Side-chain swaps in a nanobody against a Treponema thioredoxin-like protein

A phenylalanine one residue from the C-terminus, the second of an adjacent pair, is the most distinctive residue of this site, where hydrophobic side chains lie alongside acidic loops. The target is a thioredoxin-like fold domain-containing protein from Treponema, possibly a single domain of it, and the binder is a nanobody. All structures and changes in binding described here are predictions, not measurements.

Target sequence: MLVNVLTAGDDVSEKLKTYCNSLPDVDKKVMDASSDEGKSFMGAHGVSAAPMVVVLDEDGNDLLKTTDMSELEKFFS

Starting nanobody: QLQLVESGGGLVQAGGSMRLSCAASRNIRYFDVGWHRQAPGKQRELVAKIRLDRTDYADSVKGRFTISRDNTKNTVYLQMNSLKVEDTAVYYCAAALPNRPPSYWGQGTQVTVSS

Predicted starting complex, target first:
């Protein structure tokens, strides 16, 4: 399971990044949504706007896509 | 890859207790881990599952069975109390990623409850 954080440089991005980086026993990746890598990831996973958290399984398929901190907390706690 | 190994099954008299163990080959913190059972001539059914601090039970076992987890041992337990003959089945440990059907299964352990 891989937790991807697409950031837009705003307060919501910082909250999502801080929460995801605190998660034990899971791999994390933070990407600037305006970067080439971030744009490529957004295209591949159907993300139209940042910020966004995308949780992937080992095959790269979407388990969760959300900007909602409550939904994110429910998934990991 | 995730491997699951069940232990603790056997023969027990009705009204007795038994604890099943499911040892995982790696960390299972964010997995839905559950016990399923299959009695002769019946379909496999979910008995109990655990994810993080949340538990869920089949109505037929509520108040009698307790699922728990020891993250330091990567192990999930099923404590079975007040056993009935109808609890006789092969019990399987299963694991799934969130929002997915179970993808990893143990070989199963026989539980036989005699009257």
């Amino acid at each position: 399971m891989l937790v991807n954080v697409l950031t837009a440089g705003d307060d919501v991005s910082e909250k999502l990044k801080t929460y995801c980086n605190s998660l034990p026993d899971v791999d994390k990746k933070v990407m600037d949504a305006s970067s080439d890598e971030g744009k490529s990831f957004m295209g591949a996973h159907g993300v139209s706007a940042a910020p966004m958290v995308v949780v992937l399984d080992e095959d790269g398929n979407d388990l969760l896509k959300t900007t909602d901190m409550s939904e994110l907390e429910k998934f990991f706690s | 890859q995730l491997q699951l190994v069940e232990s603790g099954g056997g023969l027990v008299q009705a009204g007795g207790s038994m604890r099943l163990s499911c040892a995982a080959s790696r960390n299972i913190r964010y997995f839905d881990v559950g016990w399923h059972r299959q009695a002769p001539g019946k379909q496999r059914e979910l008995v109990a599952k655990i994810r993080l601090d949340r538990t869920d039970y089949a109505d037929s076992v509520k108040g009698r069975f307790t699922i728990s987890r020891d993250n330091t041992k990567n192990t999930v337990y099923l404590q079975m109390n007040s056993l009935k003959v109808e609890d006789t089945a092969v019990y399987y440990c299963a694991a799934a990623l969130p929002n997915r059907p179970p993808s990893y299964w143990g070989q199963g352990t026989q539980v036989t409850v005699s009257s």

In the starting model, Tyr30 of the binder's CDR1 loop rests against target Met1, Pro24, Asp25, Val26 and Phe76, while its neighbors Arg26 and Arg29 form salt bridges with target Glu58 and Asp25, respectively. CDR2 meets the target's C-terminus, and CDR3 lies over target Leu63 and Phe75. Every swap is in the binder, and each variant is compared with the working design, the best so far.

Ile28Val/Arg29Tyr/Phe31Leu/Pro98Tyr is predicted to be severely damaging. It removes the charge that pairs with target Asp25 and replaces the rigid CDR3 proline against target Phe75 with a bulky ring. Binder Ile28 and Phe31 have no steady contacts to lose. The variant cannot be placed reliably on the target, so its new contacts are unknown.

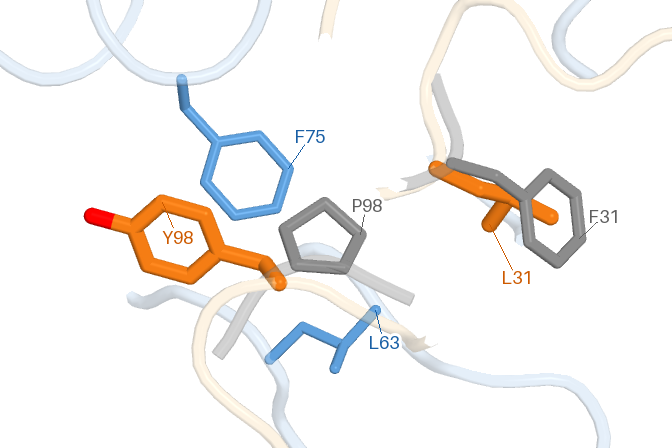
Pro98Tyr and Phe31Leu are overlaid on the earlier pose near target Leu63 and Phe75, with old side chains gray, new ones orange and target residues blue. Throughout, dashed lines are the polar contacts of just the one model drawn; the text counts only contacts that most of the models share.

Arg29Lys/Tyr30Met/Arg51Ile/Asn99Met underperforms by a wide margin in silico and yields no dependable complex. Lysine keeps the charge at position 29, but methionine gives up the ring beside target Phe76, and isoleucine's side chain cannot reproduce the hydrogen bond from CDR2's Arg51 to the backbone of target Phe75. Either loss could matter, whereas Asn99 in CDR3 only grazes the target.

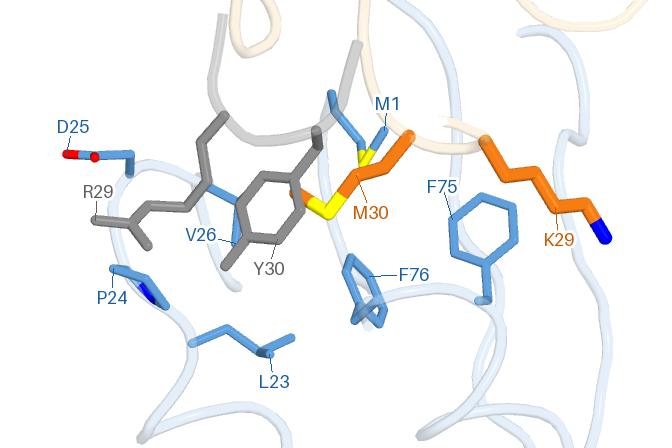
Tyr30Met and Arg29Lys are shown with target Met1, Pro24, Asp25, Val26 and Phe76.

Arg29Tyr/Arg51Phe is predicted to bind far worse. Neutral rings replace the arginines that engage target Asp25 and the backbone of target Phe75. Lost charge and added bulk are both plausible causes, but the binding geometry is too uncertain to distinguish them.

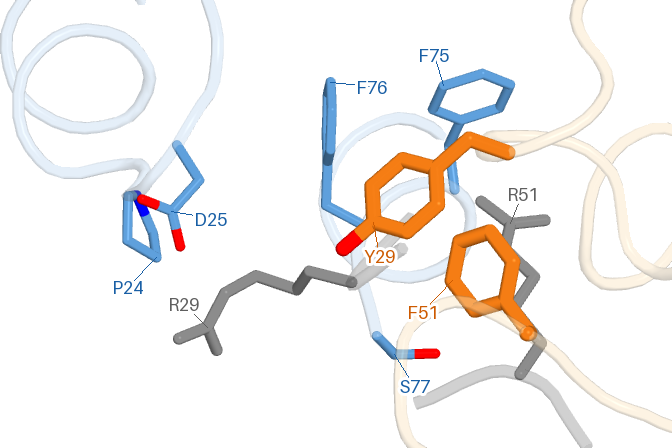
Arg51Phe and Arg29Tyr appear beside target Pro24, Asp25, Phe75 and Ser77.

Asp32Thr/Pro98Tyr is computed to be highly unfavorable, with no clear placement on the target. Asp32 in CDR1 makes no steady contact, while Pro98 touches target Phe75 and restricts the CDR3 backbone. This makes the proline swap the likelier cause, although the pair does not isolate it.

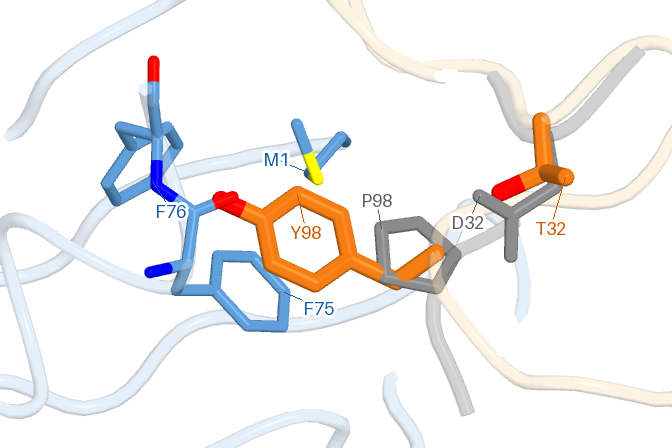
Pro98Tyr and Asp32Thr are overlaid on the earlier pose with target Met1, Phe75 and Phe76.

Phe31Tyr/Tyr104Ser is predicted to be advantageous and becomes the working design. The added hydroxyl lets position 31 in CDR1, previously without a steady partner, hydrogen-bond to target Glu58, and an acidic loop suits such a donor. In CDR3, Tyr104 only brushes that glutamate, and serine has no lasting contact. The new bond is the likely source of the gain, though the swaps are not separated.

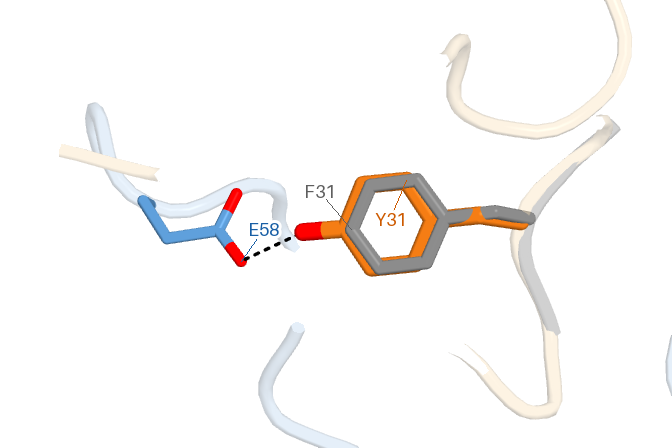
Phe31Tyr is shown next to target Glu58.

Leu97Ala outperforms the working design in silico and is carried forward. Leucine at this CDR3 position lies against target Asp57 and Leu63, while alanine touches only the latter. Elsewhere, binder Arg26 settles against target Glu58, binder Tyr31 reaches target Met1, and binder Arg51 gains a hydrogen bond to the backbone of target Ser77. Binder Arg100 loses its salt bridge with target Asp57. The smaller side chain may let the other loops seat more closely, outweighing that loss.

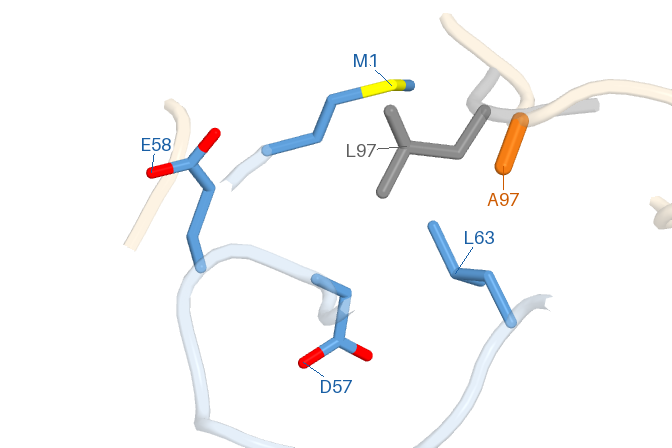
Leu97Ala is drawn with target Met1, Asp57, Glu58 and Leu63.

With Arg29Lys/Arg100Leu, the nanobody is predicted to bind worse. Lysine preserves the salt bridge with target Asp25 but no longer touches target Pro24. Binder Arg100 lies against target Leu63 and hydrogen-bonds to the target backbone at Asp62 and Leu63, whereas leucine scarcely reaches this surface. Both swaps thin the interface, so either may contribute.

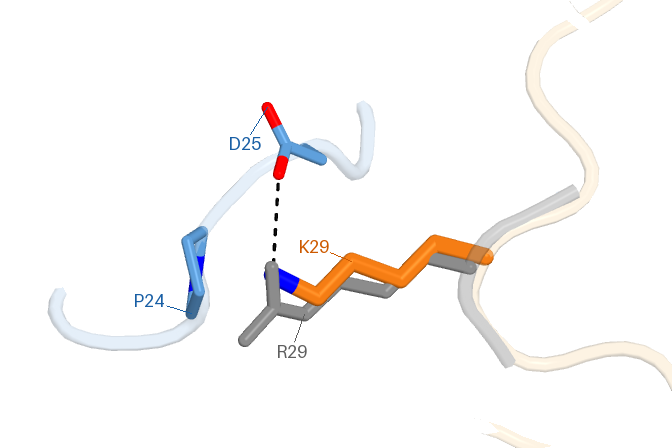
Arg29Lys appears with target Pro24 and Asp25.

Arg26Gly/Tyr30Ser/Arg51His/Arg100Ile is computed to be strongly unfavorable. Side chains shorten in all three loops, removing the salt bridge to target Glu58, the ring against target Phe76 and the long donors that reach the target backbone near Phe75 and Leu63. No trustworthy complex emerges to show which loss dominates.

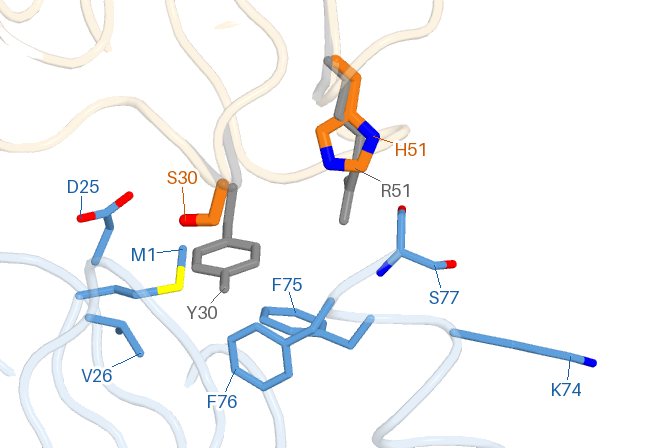
Tyr30Ser and Arg51His are overlaid on the earlier pose near target Met1, Val26, Phe75, Phe76 and Ser77.

Tyr30Thr/Arg54Gly underperforms heavily in silico, leaving the binder's position unresolved. Threonine is probably too short to span the hydrophobic patch that tyrosine covers, formed by target Met1, Pro24, Val26 and Phe76. Glycine also removes the side chain of Arg54, a CDR2 residue that hydrogen-bonds to the backbone of target Ser77.

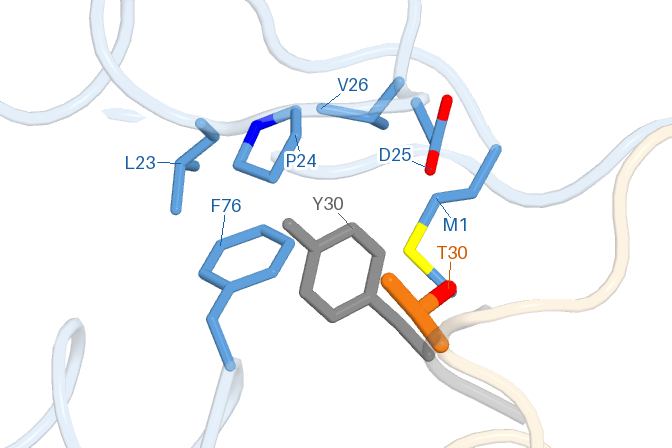
Tyr30Thr is overlaid on the earlier pose among target Met1, Pro24, Val26 and Phe76.

For Arg26Ser/Arg29Ser/Tyr30Arg/Tyr31Phe, predicted binding is much worse, and the new contacts cannot be assigned. CDR1 gives up its salt bridges to target Glu58 and Asp25, along with the hydroxyl that bonds to that glutamate. It also presents a charged arginine to the hydrophobic patch, which is probably a poor match.

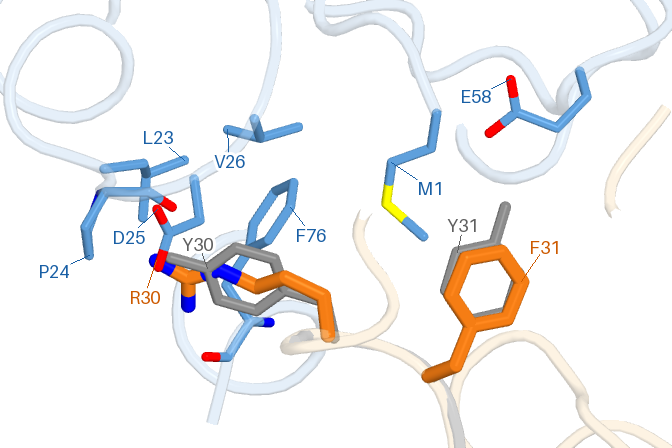
Tyr30Arg and Tyr31Phe are overlaid on the earlier pose with target Met1, Val26, Glu58 and Phe76.

Asn27Thr/Tyr30Val is predicted to be very damaging and gives no settled arrangement. Binder Asn27 rests against target Asp25, so its replacement may contribute. Valine is hydrophobic but small, and together with the methionine, serine, threonine and arginine variants it suggests that position 30 needs a broad ring. None of these variants changes that position alone, however.

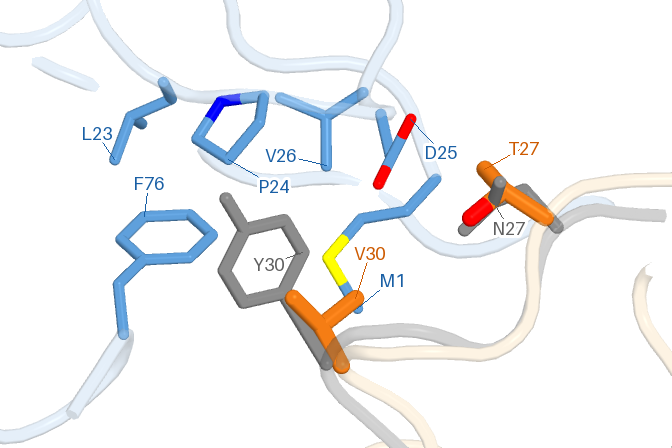
Tyr30Val and Asn27Thr are shown with target Met1, Pro24, Asp25, Val26 and Phe76.

Arg29Tyr on its own is computed to be highly unfavorable. Arginine lies along target Pro24 and Asp25 and pairs with the aspartate's charge, which tyrosine cannot do. The variant has no reliable bound model, but the result suggests that CDR1, with its present sequence, depends on the arginine's contacts.

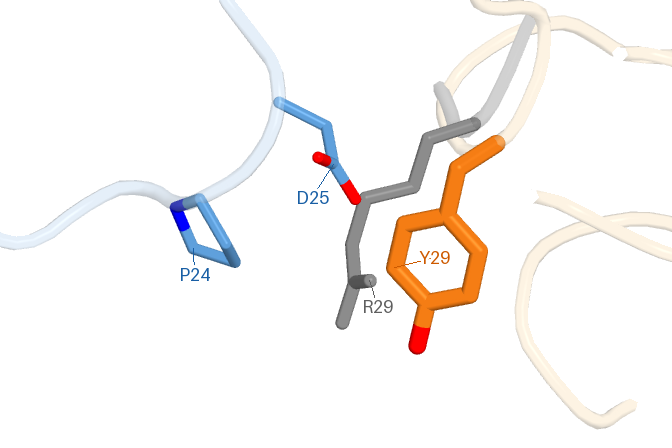
Arg29Tyr is overlaid on the earlier pose beside target Pro24 and Asp25.

Arg29Tyr/Ala97Leu is predicted to bind far worse, again without a well-defined complex. It removes the same salt bridge and restores the larger side chain beside target Leu63. Both choices are disfavored in the earlier single-swap comparisons, and this result agrees with them.

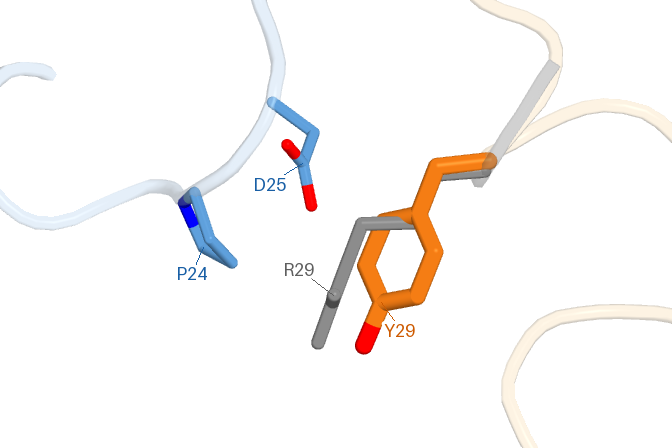
Arg29Tyr is drawn with target Pro24 and Asp25.

Tyr31Ile/Ala96Gly/Ala97Leu/Pro98Tyr underperforms sharply in silico. Isoleucine lacks the hydroxyl that bonds to target Glu58, and CDR3 gains bulk where it meets target Leu63 and Phe75. Binder Ala96 has no steady contact, but adding glycine while removing proline may loosen the loop. With the binder's placement uncertain, these explanations remain tentative.

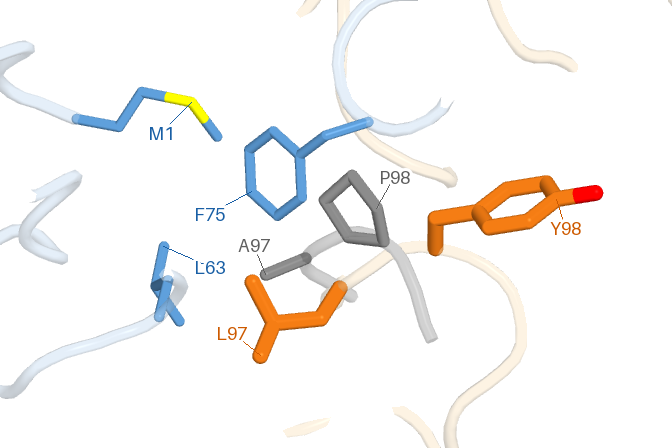
Pro98Tyr and Ala97Leu are overlaid on the earlier pose near target Met1, Leu63 and Phe75.

Asp32Thr/Ser104Tyr is computed to be favorable, and both swaps enter the working design. Unlike serine, the restored tyrosine lies against target Glu58 and Asp59, hydrogen-bonding to the glutamate's backbone and to the aspartate. Binder Tyr31 and framework Leu2 also close against target Glu58, while binder Arg26 loses its packing there. Position 32 has no steady contact before or after, though removing a negative charge may help against an acidic target. Tyr104 does much more here than in the starting model, so its value seems to depend on the surrounding sequence.

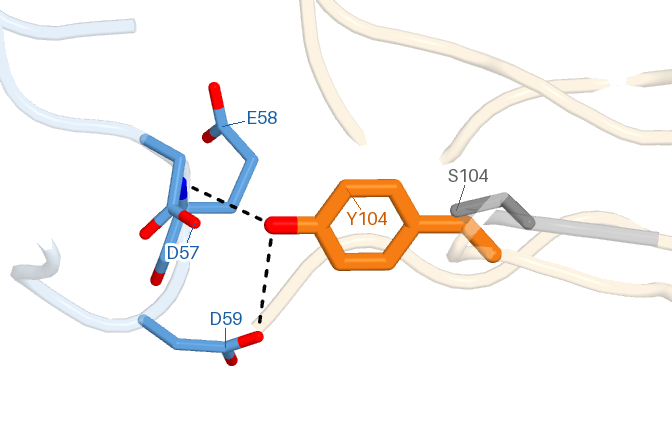
Ser104Tyr appears beside target Asp57, Glu58 and Asp59.

Ile28Val/Arg29Tyr/Tyr30Trp/Arg100Phe is predicted to bind better, and all four swaps are kept. Tryptophan retains tyrosine's contacts with target Met1, Val26 and Phe76 and its hydrogen bond to the backbone of target Pro24, while the larger ring adds packing against target Leu23 and Pro24. Binder Tyr29 touches target Asp25 but gives up the salt bridge and the contact with target Pro24. Binder Phe100 stays against target Leu63 without arginine's backbone hydrogen bond, and position 28 still has no steady contact.

Elsewhere, binder Asn27 trades packing for a hydrogen bond to target Asp25, binder Tyr104 gains a hydrogen bond to target Asp57, and binder Leu52 leaves target Ser77. Fuller coverage of the hydrophobic patch may explain why Arg29Tyr, predicted to be so damaging alone, is tolerated here, but no variant isolates the tryptophan.

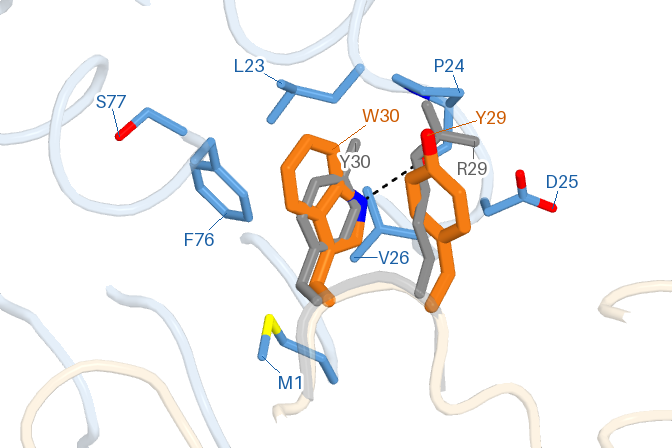
Tyr30Trp and Arg29Tyr are shown with target Met1, Leu23, Pro24, Asp25, Val26 and Phe76.

This variant is the best overall and is predicted to bind far better than the start, with a confidently modelled interface. It carries Ile28Val/Arg29Tyr/Tyr30Trp/Phe31Tyr/Asp32Thr/Leu97Ala/Arg100Phe, with position 104 back at its original tyrosine.

Final nanobody: QLQLVESGGGLVQAGGSMRLSCAASRNVYWYTVGWHRQAPGKQRELVAKIRLDRTDYADSVKGRFTISRDNTKNTVYLQMNSLKVEDTAVYYCAAAAPNFPPSYWGQGTQVTVSS

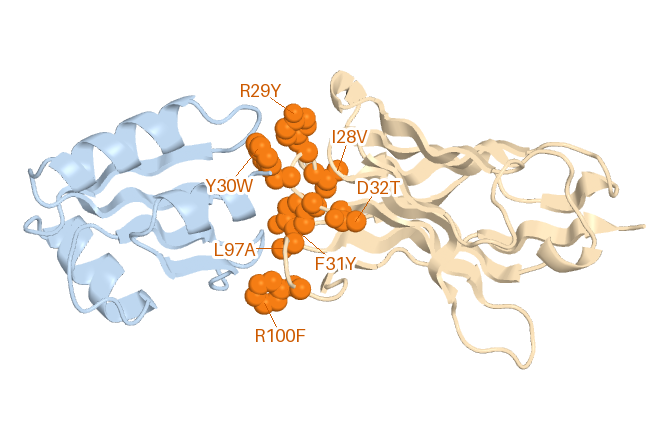
The final complex shows the target in pale blue and the binder in pale orange, with side chains that differ from the start as orange spheres.

Against this target, the predictions favor a large aromatic residue at binder position 30, covering the patch around target Phe76 and hydrogen-bonding to the backbone of target Pro24. They favor tyrosines at binder positions 31 and 104, offering rings and hydroxyls to the target's acidic Asp57 to Asp59 loop. Beside target Leu63, alanine is preferred to leucine at binder position 97, the only gain traced to a single swap, and arginine or phenylalanine at position 100 keeps a contact that leucine nearly loses. Every improved design retains binder Pro98 against target Phe75, and binder Arg51 and Arg54 as donors to the target's C-terminal backbone.

The predictions argue against non-aromatic residues at position 30, tyrosine at 98 and replacement of Arg51, although that evidence comes entirely from combined swaps. They also disfavor exchanging binder Arg29 for tyrosine on its own: the salt bridge to target Asp25 appears dispensable only in the variant that also brings in Val28, Trp30 and Phe100.